The target is a DUF4168 domain-containing protein from Flavobacterium, and the sequence used here may be just one domain of it.

Target sequence: MKNFLVVGILFFSLVSFAQKTTQATLTSPQTTKSAGIDVKKVESNLEELSTVLTLTEQQRESFKELFTTKYRLLNEATGGSEERKEIIYQTIARKIEASIPADQFEKLKANKEVFHNITH

The binder is a nanobody, which starts as: QVQLVESGGGLVQAGGSLRLSCAASGRPSFIFTTGWFRQAPGKERDIVAAIFGIDDSTYYADSVKGRFTISRDNAKNTVYLQMNSLKPEDTAVYYCNALYFDAGDGEDEDSWGQGTQVTVSS

Predicted complex (target, then binder):
């Protein structure tokens, strides 16, 4: 029995229903941590990724947001343990894998320096 | 928005077991990396275990490998930490954490519960 194809993709719908309205107060200072985000590092990650993959414009924007979140979380973890950072690295690596076709991910992973730089 | 509620803590003798629960609301737990952290008095909050939502793989700190198991029940939107062979040095407040890499709105990226106390007596 083969499954497949079926997938789950929840591609949709991210539910834009209003589910975010109740947490606005907790997240309004979310951008306070953005003061430590180094936009040049995000742009460098995008440029390195683009040397390995040809990204659509929508993929490029999605990766820009992903790398921004990565650096925001890593900046907040600067006073914490290396194990917390490791969880962040492993999470973004899995998110990248889930965001592109498998052949593209294998091509990216084979470029070990680029893969390290965009996940760390 | 994501809210996390821990439960299952308590007082237990060394060698005993406890099962902690982290119930999530607002979003399905399988889209997060969910981690258990602990903080003993006077110490920093450190990772204990994590389960990665995309593929269900797990991570354990060396001090708990072989004794603790993290798992997820999607029907209950809950992540569990089974803690066996407990030692006095496991005494801490245990916090549940969820990481969510959304494509850009910044909300719910890093959510924490209120914590549940575990006390292991010798």

The site lies mainly on two helical stretches of the target, Glu65 to Glu76 and Glu83 to Ala98. It mixes nonpolar side chains, such as Leu73 and Ile87, with charged ones, such as Arg72, Arg84 and Arg94. Numbering runs sequentially along each chain and follows no antibody scheme.

Every structure described, and every gain, loss or tie, is computed rather than measured. Each step mutates the incumbent, the best binder so far, in its antigen-binding loops (CDR1 to CDR3).

Should glycine 104 to lysine with glutamate 107 to tyrosine be considered a gain-of-binding variant?

Result: No, it is predicted to lose a great deal of binding. In the starting CDR3, Gly104 only grazes target Glu65, and Glu107 has no lasting partner. The variant cannot be placed reliably on the target, a loss these sparse contacts do not explain.

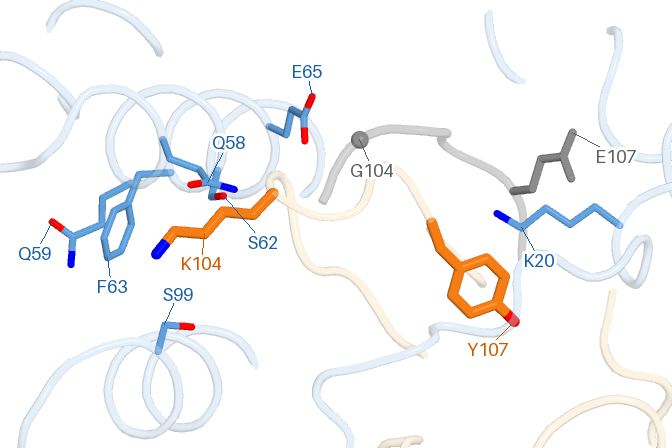
Glycine 104 to lysine and glutamate 107 to tyrosine near target Ser62, Phe63 and Glu65, with old side chains gray, new ones orange and target residues blue. Here and below, any dashes link polar atoms that lie close in one sampled model; the text follows the consensus of the predictions, so the two can differ.

Does leucine 99 to phenylalanine with aspartate 110 to leucine strengthen or weaken the complex?

Result: It greatly weakens the modelled complex. In CDR3, Leu99 rests against target Leu73 and Ile88, while Asp110 touches Leu73 and forms a salt bridge with target Arg84. No dependable arrangement emerges for the variant. Leucine cannot keep that bridge, and the ring at 99 may crowd its neighbours, so either mutation could be responsible.

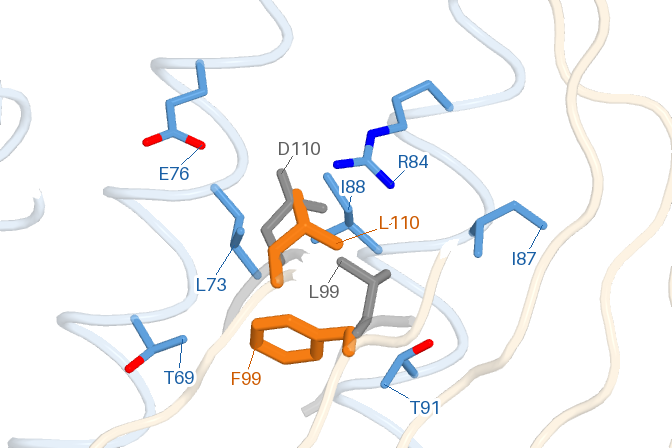
Leucine 99 to phenylalanine and aspartate 110 to leucine, with target Leu73, Arg84 and Ile88.

With phenylalanine 52 to leucine and phenylalanine 101 to arginine, does the binder hold more tightly or more loosely than the incumbent?

Result: Far more loosely, by prediction. Phe52 in CDR2 covers target Ile87, Gln90, Thr91 and Arg94. Phe101 in CDR3 reaches both target helices, including Leu66, Leu73 and Ile92. The variant has no convincing fit, plausibly because two broad rings are gone and a charge enters a largely nonpolar patch.

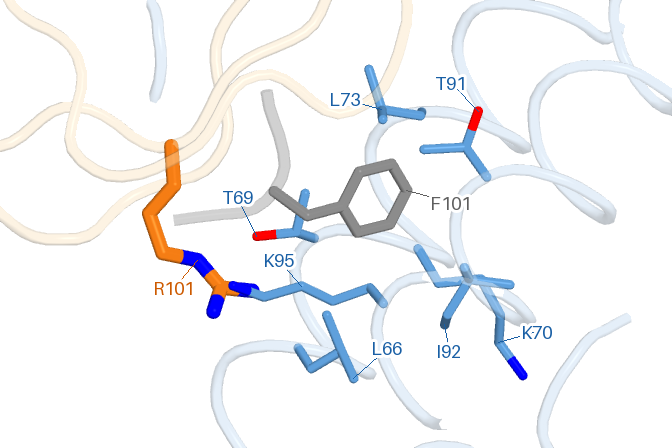
Phenylalanine 101 to arginine, with target Leu66, Leu73, Ile92 and Lys95.

Is phenylalanine 52 to tyrosine with aspartate 55 to alanine a gain-of-binding variant?

Result: No, predicted binding falls sharply. Tyrosine keeps the ring at 52 but adds a hydroxyl, while alanine removes the CDR2 carboxylate that pairs with target Arg94. The variant's position is too uncertain to read new contacts, and the two effects cannot be separated.

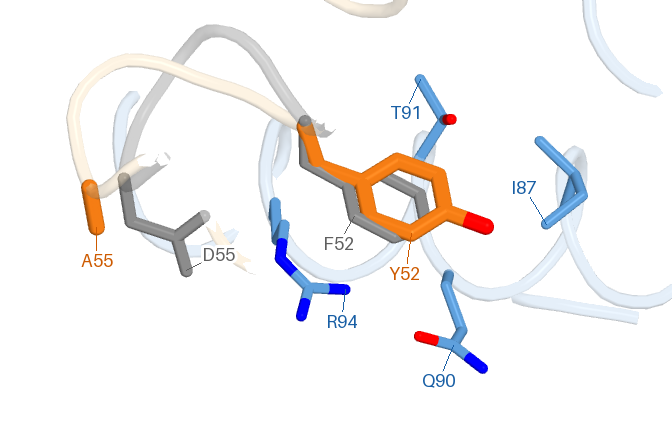
Phenylalanine 52 to tyrosine and aspartate 55 to alanine, with target Ile87, Gln90, Thr91 and Arg94.

Does glycine 53 to valine, on its own, strengthen or weaken the complex?

Result: It severely weakens the computed complex. Gly53 has no stable contact with the target, yet the variant finds no clear placement. An effect on the shape of CDR2 in this design is possible, but the contacts offer no explanation.

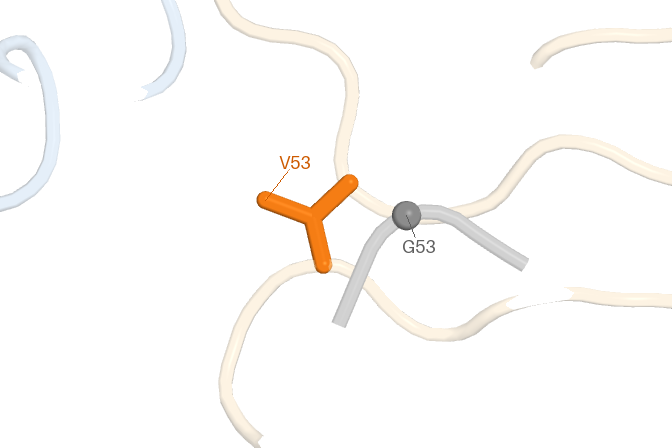
Glycine 53 to valine, with no target residue near enough to draw.

Do aspartate 108 to serine and glutamate 109 to glycine make binding tighter or looser?

Result: Tighter, by prediction, and this variant replaces the starting design as incumbent. Asp108 has no steady partner, whereas Ser108 lies against target Thr69 and makes a backbone hydrogen bond to Arg72. Gly109 gives up the glutamate's hydrogen bond to Thr69 and salt bridge with Arg72, and only brushes them.

Elsewhere, binder Phe32 gains contact with target Arg94 and Lys95, while binder Asn97 loses its hydrogen bond to Arg84. Smaller residues may let CDR3 settle better, though neither mutation can take sole credit.

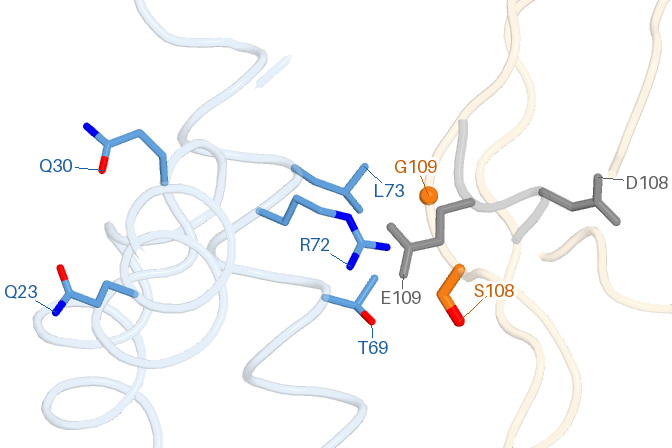
Aspartate 108 to serine and glutamate 109 to glycine, with target Thr69, Arg72 and Leu73.

Should phenylalanine 32 to arginine with isoleucine 54 to serine count as a gain of binding?

Result: No, it is expected to lose binding. Phe32 in CDR1 lies on target Arg94, Lys95 and Ala98, and Ile54 in CDR2 on Arg94, Glu97 and Ala98. The binder shifts, and both replacements make only glancing contact. Arginine may be a poor neighbour for this positively charged patch.

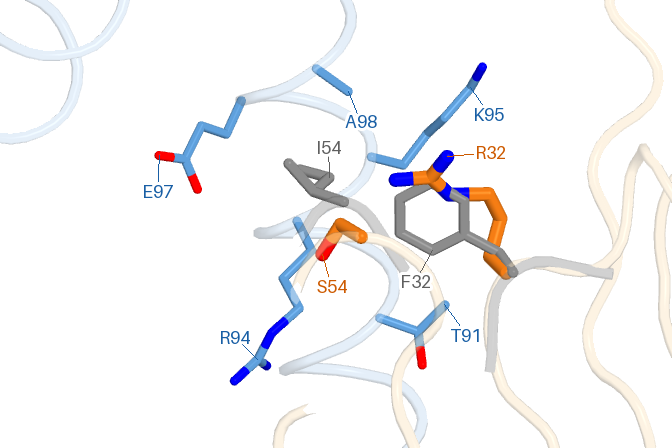
Phenylalanine 32 to arginine and isoleucine 54 to serine, with target Arg94, Lys95, Glu97 and Ala98.

Does threonine 33 to isoleucine with serine 108 to alanine strengthen or weaken the complex?

Result: It weakens the predicted complex by a wide margin, leaving no trustworthy fit. Thr33 in CDR1 touches target Thr91 and hydrogen-bonds to it, and isoleucine lacks its hydroxyl. That is a likely cost, although alanine may also disturb the hold of Ser108 on target Thr69 and Arg72.

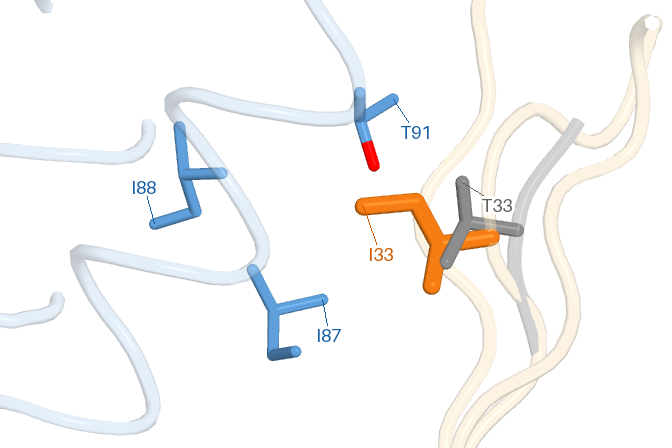
Threonine 33 to isoleucine, with target Ile87, Ile88 and Thr91.

With glycine 109 to valine and aspartate 110 to asparagine, is the target held more tightly or more loosely?

Result: Much more loosely in the model, with no settled arrangement. Gly109 only skims target Thr69, Arg72 and Leu73, and valine may restrict the loop there. Asparagine keeps roughly the size of Asp110 but lacks the charge for its salt bridge with target Arg84.

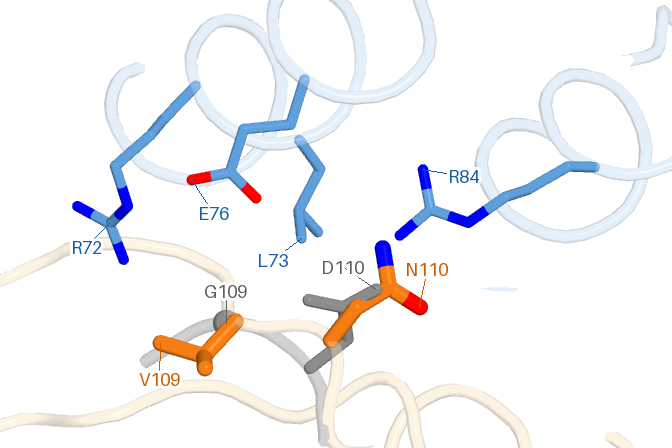
Glycine 109 to valine and aspartate 110 to asparagine, with target Arg72, Leu73, Glu76 and Arg84.

Is phenylalanine 52 to asparagine with glycine 104 to histidine a gain-of-binding variant?

Result: No, the computed loss is large, and the new contacts cannot be assigned. Gly104 has no regular partner, while Phe52 lies across target Ile87, Gln90 and Arg94. A small polar amide probably replaces that ring poorly, but the histidine could also contribute.

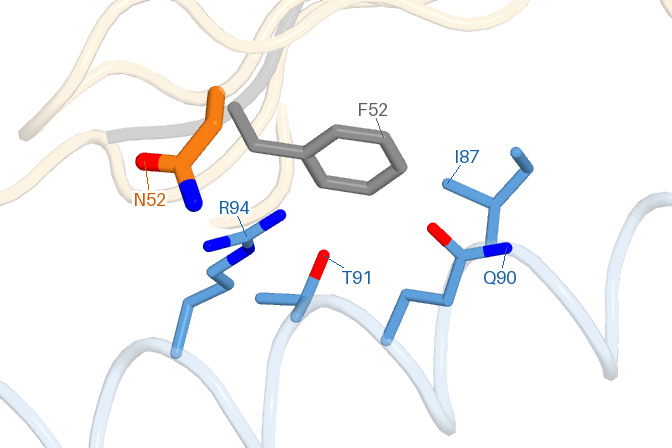
Phenylalanine 52 to asparagine, with target Ile87, Gln90, Thr91 and Arg94.

Does aspartate 110 to glutamate strengthen or weaken the complex?

Result: It strengthens the modelled complex and joins the incumbent. Glu110 keeps the salt bridge with target Arg84 and remains near the like-charged Glu76, while the binder shifts and this position loses its contact with Leu73. The longer side chain may hold the bridge while letting the rest of the binder sit more comfortably.

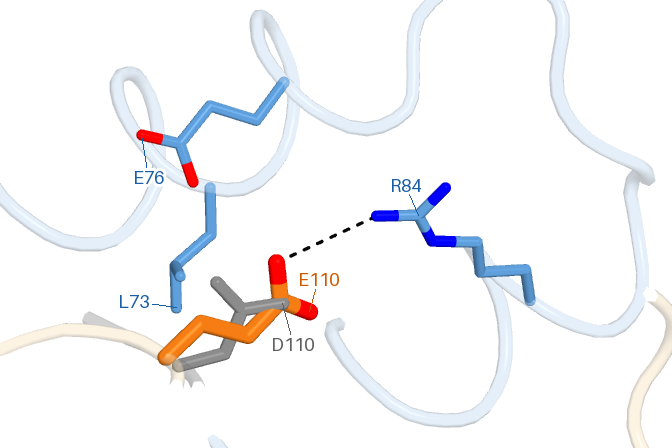
Aspartate 110 to glutamate, with target Leu73, Glu76 and Arg84.

Do leucine 99 to phenylalanine and serine 108 to threonine give tighter or looser binding?

Result: Far looser, by prediction, with no reliable placement. Leu99 nestles among target Leu73, Ile88 and Thr91, and Ser108 meets Thr69 and Arg72. Both mutations add bulk. Phenylalanine at 99 again accompanies a large loss, which suggests limited room, although it is not tested alone.

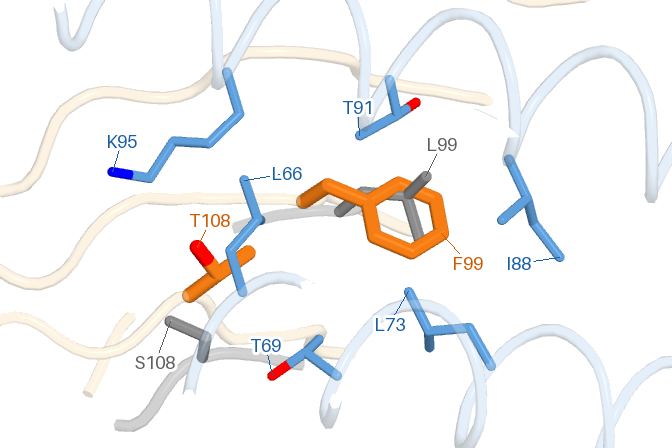
Leucine 99 to phenylalanine and serine 108 to threonine, with target Thr69, Leu73, Ile88 and Thr91.

Should serine 57 to leucine be considered a gain-of-binding variant?

Result: No, predicted binding is about the same, so the incumbent stays. Ser57 in CDR2 hydrogen-bonds to target Arg94, which leucine hardly reaches. As the binder shifts, its Asp55 settles against Arg94, perhaps offsetting the lost bond.

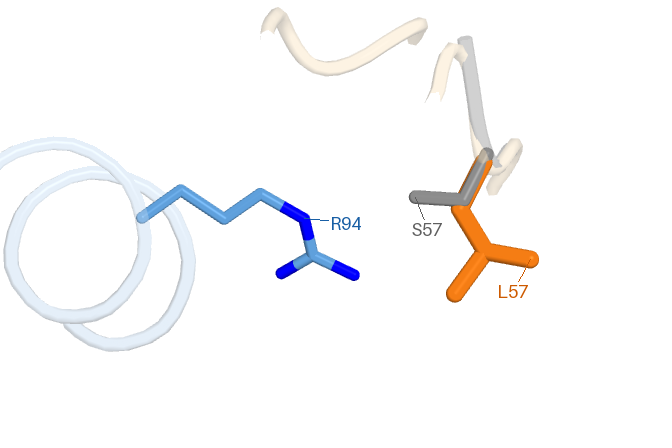
Serine 57 to leucine, with target Arg94.

Does isoleucine 54 to serine with leucine 99 to isoleucine strengthen or weaken the complex?

Result: It strengthens the computed complex, and both mutations are carried forward. Ile54 rests on target Arg94 and Ala98, whereas Ser54 merely grazes Arg94. Ile99 keeps target Leu73 and Thr91 but lets go of Ile88. The binder shifts, and these reduced contacts do not explain the gain. Ser54 also appears in an earlier losing pair, so its own effect is unclear.

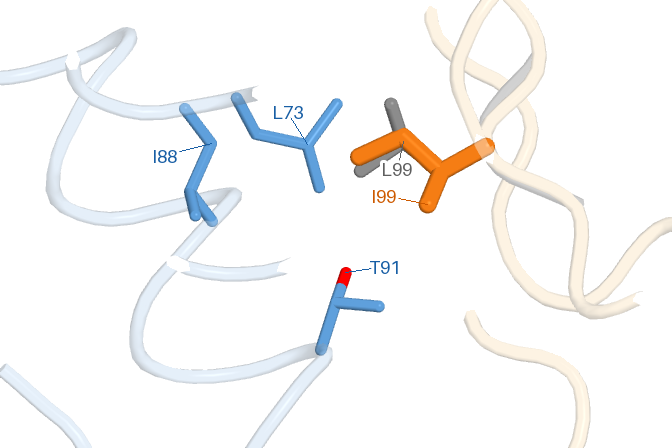
Leucine 99 to isoleucine, with target Leu73, Ile88 and Thr91.

With threonine 33 to glutamate and isoleucine 99 to leucine, does the binder hold more tightly or more loosely?

Result: Much more loosely, by prediction, and no credible fit remains. Ile99 contacts target Leu73 and Thr91, as leucine does in the previous incumbent. Suspicion therefore falls more on the longer, charged glutamate, which may spoil the hydrogen bond from position 33 to target Thr91, though the reversal at 99 may cost something too.

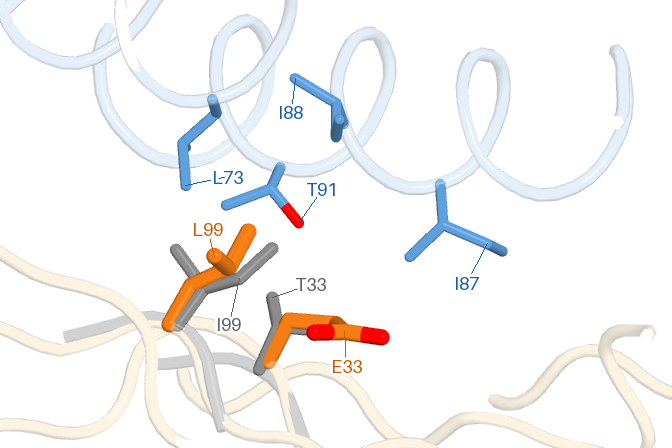
Threonine 33 to glutamate and isoleucine 99 to leucine, with target Leu73, Ile87, Ile88 and Thr91.

Is glycine 53 to valine with phenylalanine 101 to tryptophan a gain-of-binding variant?

Result: Yes, it is predicted to gain binding and becomes the incumbent. Trp101 retains contact with target Thr69, Thr91, Ile92 and Lys95, gives up Leu66, and adds a hydrogen bond to Glu65, for which its ring NH is well suited. The binder shifts, bringing its Phe32, Tyr59 and Glu107 against target Ala98, Glu83 and Arg72, respectively.

Val53, like the glycine, has no steady target contact. Since it does badly alone in the starting design, its effect appears to depend on the surrounding sequence. Tryptophan is a plausible source of the gain, but this step does not isolate it.

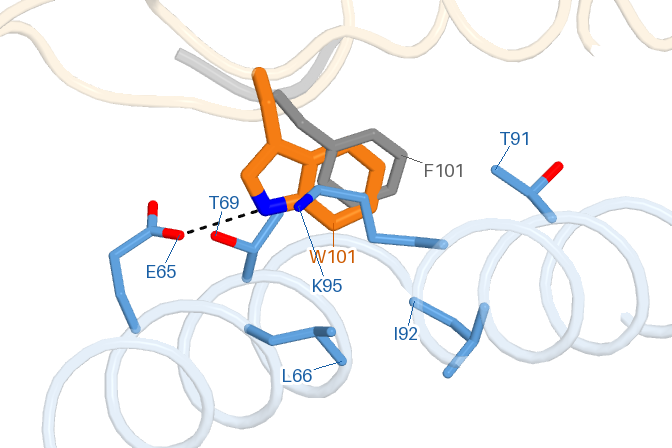
Phenylalanine 101 to tryptophan, with target Glu65, Thr69, Thr91, Ile92 and Lys95.

This incumbent is the best design overall, with predicted binding far better than the start and a confidently modelled interface. It carries Val53, Ser54, Ile99, Trp101, Ser108, Gly109 and Glu110.

Final sequence: QVQLVESGGGLVQAGGSLRLSCAASGRPSFIFTTGWFRQAPGKERDIVAAIFVSDDSTYYADSVKGRFTISRDNAKNTVYLQMNSLKPEDTAVYYCNAIYWDAGDGESGESWGQGTQVTVSS

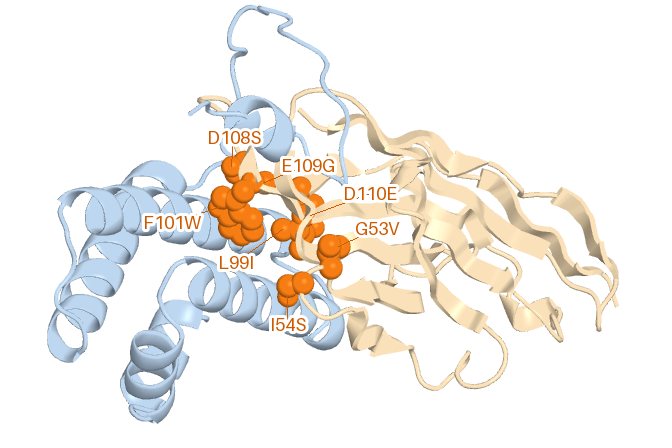
The whole final complex, with the target pale blue, the binder pale orange and side chains that differ from the start as orange spheres.

What does this target want from a binder?

The predictions favor nonpolar packing across both helices, bordered by polar partners. At binder position 101 they favor a large aromatic ring, with tryptophan also reaching target Glu65, and at 99 a medium aliphatic side chain against Leu73 and Thr91. The best model keeps binder Phe52 over target Ile87, Phe32 along Arg94 and Lys95, and the small hydroxyl-bearing Thr33 at Thr91. Framework residues Phe37, Ile47 and Trp112 add packing around target Arg84 and Ile87.

The target's arginines are met by binder acids: Glu110, preferred to aspartate, at Arg84, Asp55 at Arg94, and Glu107 at Arg72. Serine and glycine are favored as a pair at 108 and 109, while the hydrogen bond from Ser57 appears dispensable.

The predictions discourage neutralizing 55 or 110, replacing Phe52 or Thr33, placing arginine at 32 or 101, and using phenylalanine at 99 or branched side chains at 108 and 109. These warnings come from paired mutations, so each remains an inference about the individual position.